# Mutating a minibinder against an ArsR family regulator

The target is a DNA-binding transcriptional regulator of the ArsR family from Burkholderiales.

Target sequence: MQTDEDAKMLALSVIAHRSRLAIFRMLVAVGSRGMPAGEISARLGMVRSSLSFHLKDMLQANLVSARREGTFIFYSAVLDTVHGVIDFLTEHCLACPTGVFPPGEKAAISRVRMSGSAEGAVTNEVSR

Starting minibinder, 90 residues: SRRRRELQIAKGAINLAIIGAQVASMHGVDLSGLLDDVLRALERFERFVNETGEDPEGDEESRRLFRAFQRAFVRFLRADKAFRERLAAQ

Co-folded model of the target and the binder:
Amino acid sequence: MQTDEDAKMLALSVIAHRSRLAIFRMLVAVGSRGMPAGEISARLGMVRSSLSFHLKDMLQANLVSARREGTFIFYSAVLDTVHGVIDFLTEHCLACPTGVFPPGEKAAISRVRMSGSAEGAVTNEVSR
Amino acid sequence: SRRRRELQIAKGAINLAIIGAQVASMHGVDLSGLLDDVLRALERFERFVNETGEDPEGDEESRRLFRAFQRAFVRFLRADKAFRERLAAQ
């Protein structure tokens, strides 16, 4: 069972991607009406298959929501998720005297513990 | 590695700050100065990590640069929280 902390760390890791940030920011600008995938693809110059992968990840992280209107699916930004992650970081950063981000339990990026690991560039390692 | 994990987390945090500044701007609130501080701190940290890798000789400086990023990020977070609280009170 995924904790609330795990959900926030997942969203953080998913939004850490340049393309997903671009998608999210466009959806924020459009507002609650949202935008169909074809239009997102056209505006960003992003191949439909790549966009589909990104939207899937963003849906799983609750960064976007989808709704059907006729034959189209409209995607919208879920600002509450971003604000929740921001609030989580604010609470832990203000409560931590060392200024180190608290470790997320089972977070995809891994727990942000400064344990002194000597592992090399494990950029895709999500136990981080 | 610790440095690479810290960098990955910082990049995610930056993207949250970018989104927060965008939302504030849409309501006429300018957080760009605080956002610029966060971006510059990340750039310094990233450059150091890329140039030194995991060299133990760089451990003290790596920690100093990451702490500087954390301080800039906290300043942004406090301003963003204050904005959101004022917005909610309307």

All structures and binding effects here are computed predictions, not measurements.

The binder meets the target with helices 1 and 3. On helix 1, L16 and I19 cover a hydrophobic patch that includes target I15, L21, F24, V82 and V85, while N15 and Q22 make hydrogen bonds nearby. On helix 3, F73 and L77 rest against target L89, and K81 and R84 form salt bridges with target D87. Binder I9 and F66 meet F101 in a target loop.

Each variant is built on, and compared with, the best design so far, called the template.

## Q22→T/R78→K

When Q22→T/R78→K is applied, binding should weaken sharply. Binder Q22 hydrogen-bonds to the backbone and side chain of target R25 and lies against target V28. The shorter threonine keeps only the side-chain bond, and the binder moves. On helix 3, K78 loses just a glancing contact with target L94, so position 22 is the likelier cause.

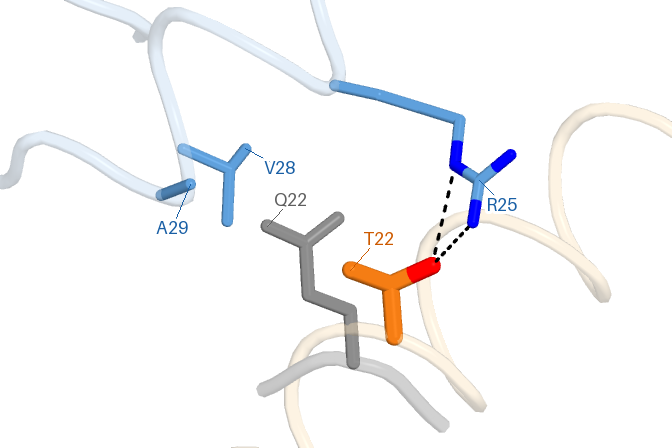
Q22→T beside target R25, V28 and A29, with the old side chain gray, the new one orange and target residues blue. In every panel, a dashed line is a polar contact in that particular model; the text counts only contacts that most of the models share.

## D80→H

Following D80→H, predicted binding is essentially unchanged. This helix 3 aspartate grazes target I86, and histidine grazes target H83 instead. One marginal contact seems as good as another, and the template stays.

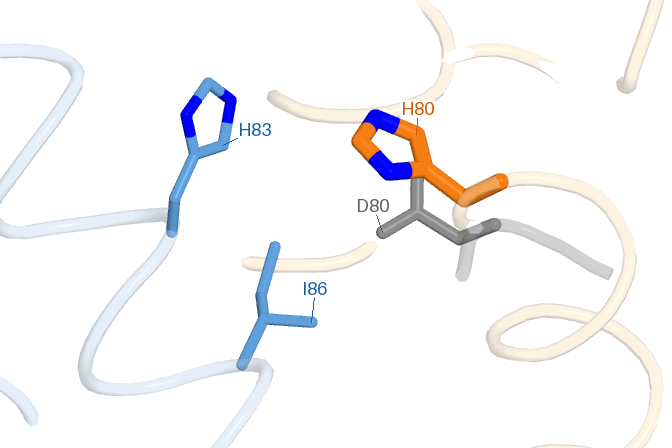
D80→H with target H83 and I86.

## E54→T/K81→N

Swapped into the template, E54→T/K81→N hardly alters modelled binding. Binder position 54 lies in a loop with no lasting target contact. On helix 3, neutral asparagine gives up the salt bridge to target D87 and only brushes D87 and T90 as the binder resettles. That bridge appears dispensable.

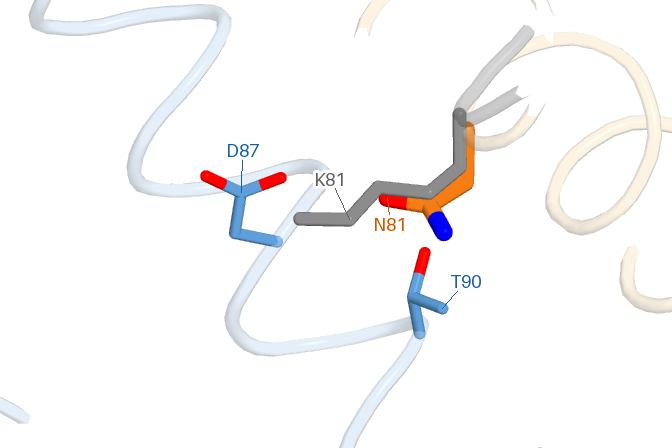
K81→N with target D87 and T90.

## N15→I/D80→W

Variant N15→I/D80→W has far lower predicted affinity than the template. It cannot be placed reliably on the target, so its contacts are unknown. Isoleucine's side chain cannot reproduce the hydrogen bond from binder N15 to the backbone of target I15, a plausible cause. The bulky tryptophan on helix 3 may also contribute.

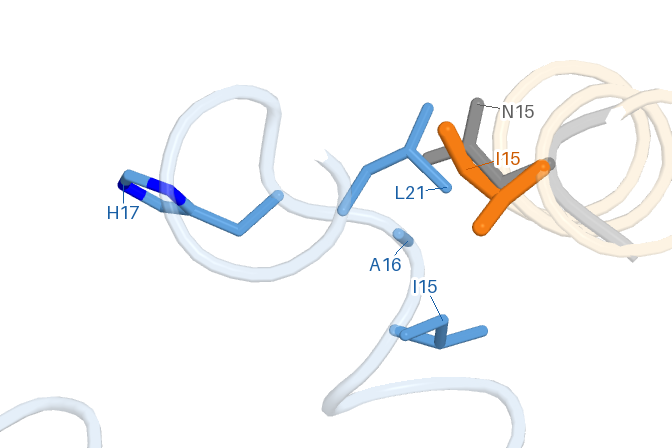
N15→I, with the variant overlaid on the template's pose, beside target I15, A16, H17 and L21.

## R63→K

The affinity forecast for R63→K is no real departure from the template. The binder's placement changes, but this helix 3 position keeps its positive charge, and neither side chain engages the target consistently.

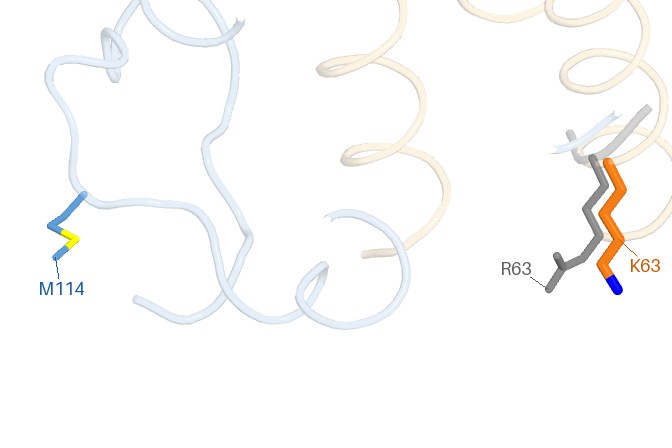
R63→K with target M114.

## R78→P

When R78→P is applied, binding should stay about the same. The faint contact with target L94 disappears, the binder moves, and its I9 leaves target F101. Proline usually strains a helix, and the contacts do not explain why helix 3 tolerates it. That tolerance does point further toward Q22 as the source of the Q22→T/R78→K decline.

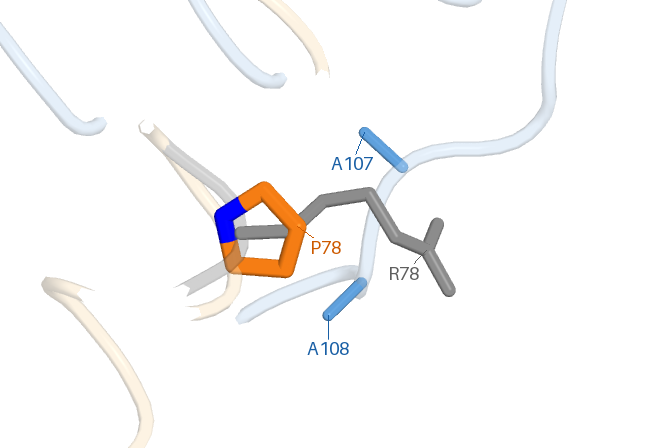
R78→P, with the old binder overlaid on the new pose, beside target A107 and A108.

## R2→V/R63→Y

Following R2→V/R63→Y, the complex shows improved predicted binding. Position 2, early in helix 1, has no stable target contact before or after. Binder Y63 lightly touches target T98, and the binder repositions. So small a contact hardly explains the gain, and neither mutation can be credited alone. Both enter the template.

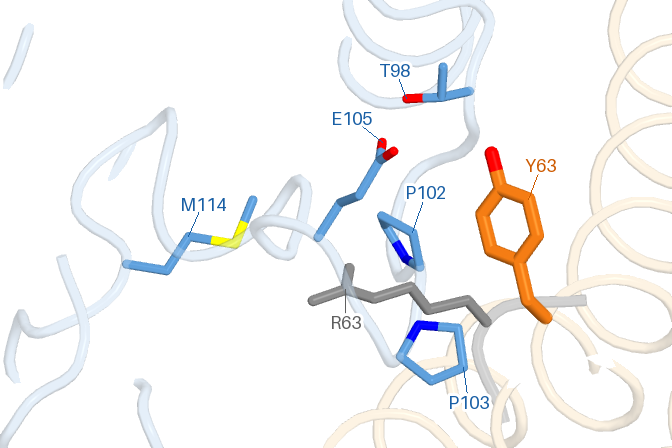
R63→Y with target T98, P102, P103, E105 and M114.

## E6→I/Q22→I

Swapped into the new template, E6→I/Q22→I is expected to impair binding severely. No dependable arrangement of the complex emerges. Both positions are on helix 1, but E6 has no regular target partner, whereas Q22 hydrogen-bonds to target R25 as isoleucine's side chain cannot. Although again not changed alone, the long, polar glutamine looks important.

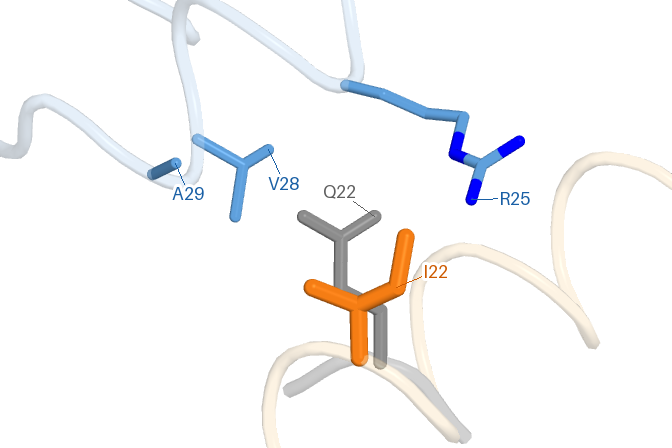
Q22→I with target R25, V28 and A29.

## G12→L

Variant G12→L falls far below the template in computed affinity. This helix 1 glycine skims target L12, I15 and A16. Leucine presses on target A16, but the binder is displaced: its N15 loses the hydrogen bond to target I15, and its L16 loses target I15 and V82. Glycine probably allows a close approach that a bulky side chain blocks.

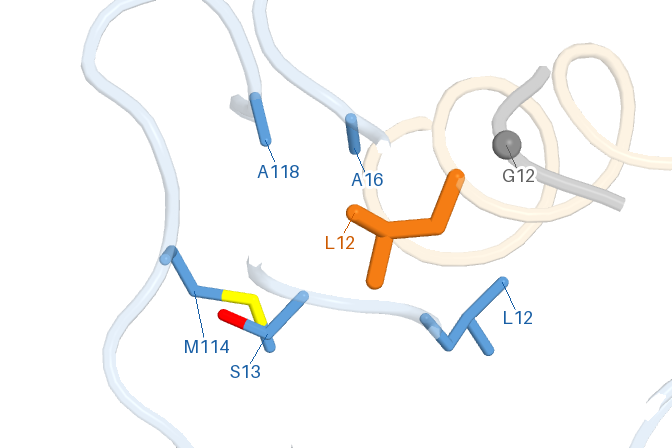
Binder G12→L with target L12, S13, A16, M114 and A118.

## I14→A

The affinity forecast for I14→A is an improvement over the template. Neither residue at this helix 1 position holds a target contact. The binder settles differently, however, with R5 forming a salt bridge to target E105 and Q70 leaning on target F101. The benefit is presumably indirect, perhaps from alanine's small size or its preference for helices. A14 is carried forward.

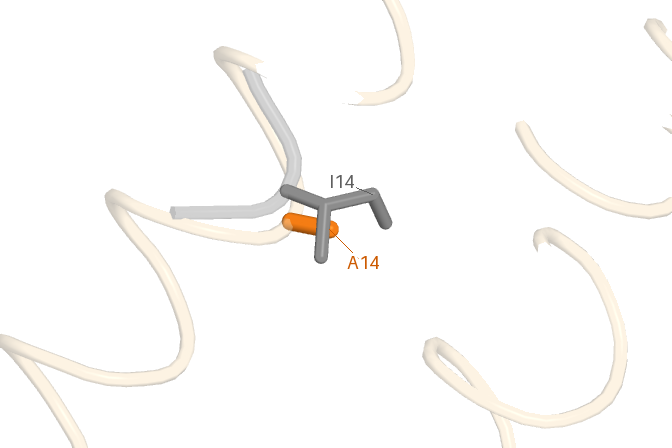
I14→A, with no target residue near enough to draw.

## L16→F

When L16→F is applied, binding should weaken. On helix 1, leucine nestles among target I15, V82, V85 and I86. Phenylalanine reaches target A11, L12 and L63 but leaves I86, while binder N15 gains packing against target I15. The ring may be too large to fit without pushing the binder from a better position. The template keeps leucine.

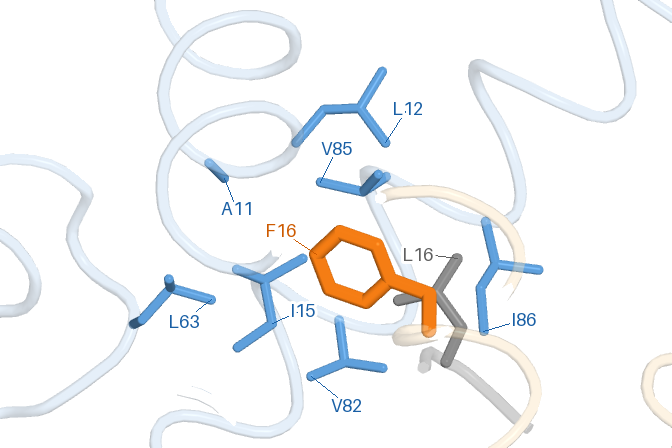
L16→F with target A11, L12, I15, L63, V82, V85 and I86.

## Q8→R

Following Q8→R, modelled binding is much the same. This helix 1 glutamine only brushes target A16, and arginine finds no lasting partner for its charge. The position seems peripheral, and the mutation is not kept.

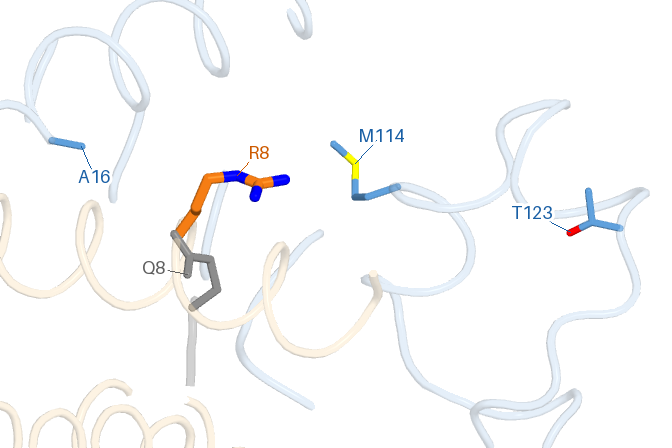
Q8→R with target A16, M114 and T123.

## L77→G

Swapped into the template, L77→G boosts predicted binding. On helix 3, leucine lies against target I86 and T90, which glycine scarcely reaches. As the binder adjusts, its F73 gains target I86 and its V74 gains target T90, though the bridge from R5 to target E105 is lost. Glycine normally destabilizes helices, but here removing bulk may let its neighbors fit more closely. G77 joins the template.

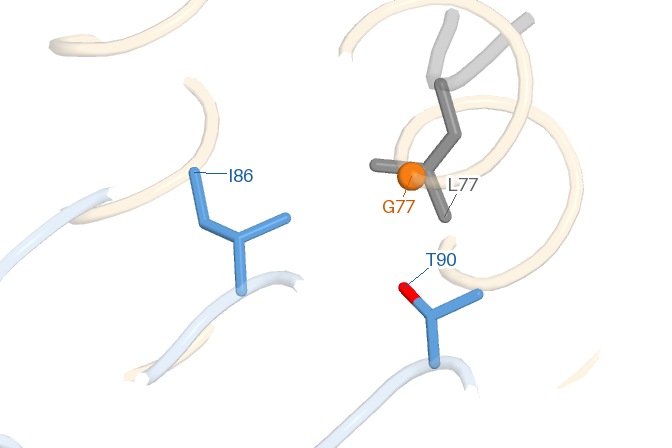
L77→G with target I86 and T90.

## L16→W/R67→M

Variant L16→W/R67→M has much lower expected affinity than the template. Tryptophan adds target A11, L12, L63 and L89 but, like phenylalanine, loses I86. On helix 3, methionine trades arginine's contact with target P103 for P97. The repositioned binder even gains contacts elsewhere, including a hydrogen bond from D80 to target H83. Crowding at position 16 would fit both aromatic variants, although M67 may share the blame.

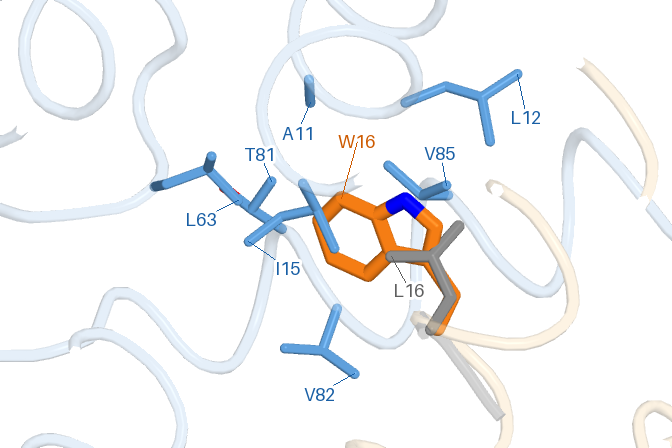
L16→W with target A11, L12, I15, L63, T81, V82 and V85.

## Y63→D

The affinity forecast for Y63→D roughly matches the template. Binder Y63 by now rests on target P103, a contact that aspartate loses as the binder moves. Tyrosine stays in the template, but its ring appears unnecessary in this setting.

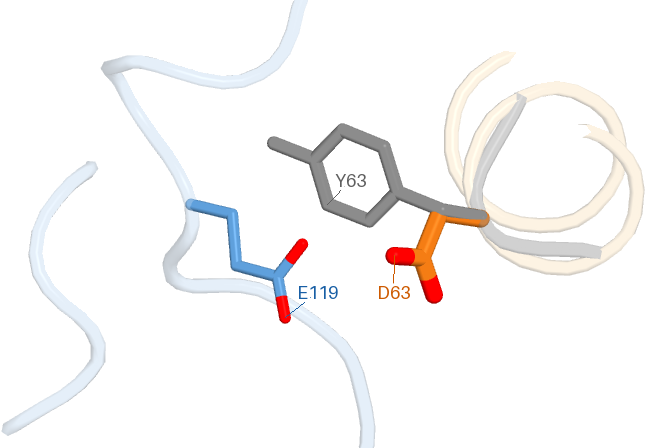
Y63→D, with the old binder overlaid on the new pose, beside target E119.

## K81→Y

When K81→Y is applied, binding should remain about level. Lysine lies against target D87, which tyrosine only grazes. As the earlier asparagine suggests, this helix 3 position seems not to need a positive charge. The template is unchanged.

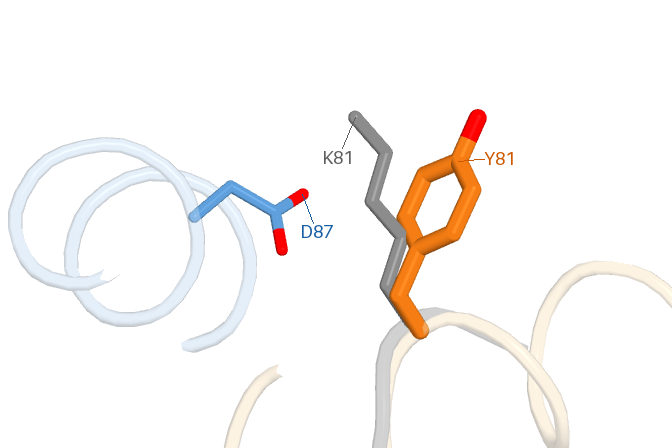
K81→Y with target D87.

## The best design and what the target favors

The best design carries R2→V/I14→A/R63→Y/L77→G. It is predicted to bind far better than the start, with a confidently modelled interface.

Final sequence: SVRRRELQIAKGAANLAIIGAQVASMHGVDLSGLLDDVLRALERFERFVNETGEDPEGDEESYRLFRAFQRAFVRFGRADKAFRERLAAQ

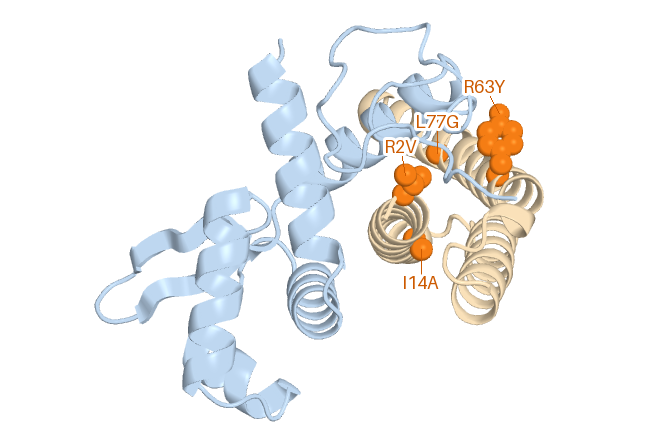
The final complex, with the target pale blue, the binder pale orange and side chains that differ from the start as orange spheres.

On binder helix 1, the predictions favor aliphatic side chains over the patch around target I15 and V82. L16 and I19 fill this role, and aromatic rings at 16 fare worse despite touching more of the target. N15 and Q22 supply hydrogen bonds to target I15 and R25 and look worth preserving, though both are changed only in paired mutations. Small residues are favored nearby: glycine over leucine at 12, and alanine over isoleucine at 14.

On helix 3, the favored arrangement has glycine at 77, with hydrophobic F73 and V74 covering target I86, L89, T90 and C93. Binder F66, F69 and Q70 gather around target F101, and R84 pairs with target D87, though none of these contact residues is tested by mutation. Binder positions 8, 63, 78, 80 and 81 each tolerate some change. Above all, the predictions argue against adding bulk at 12 or 16 and against giving up the amide side chains at 15 and 22.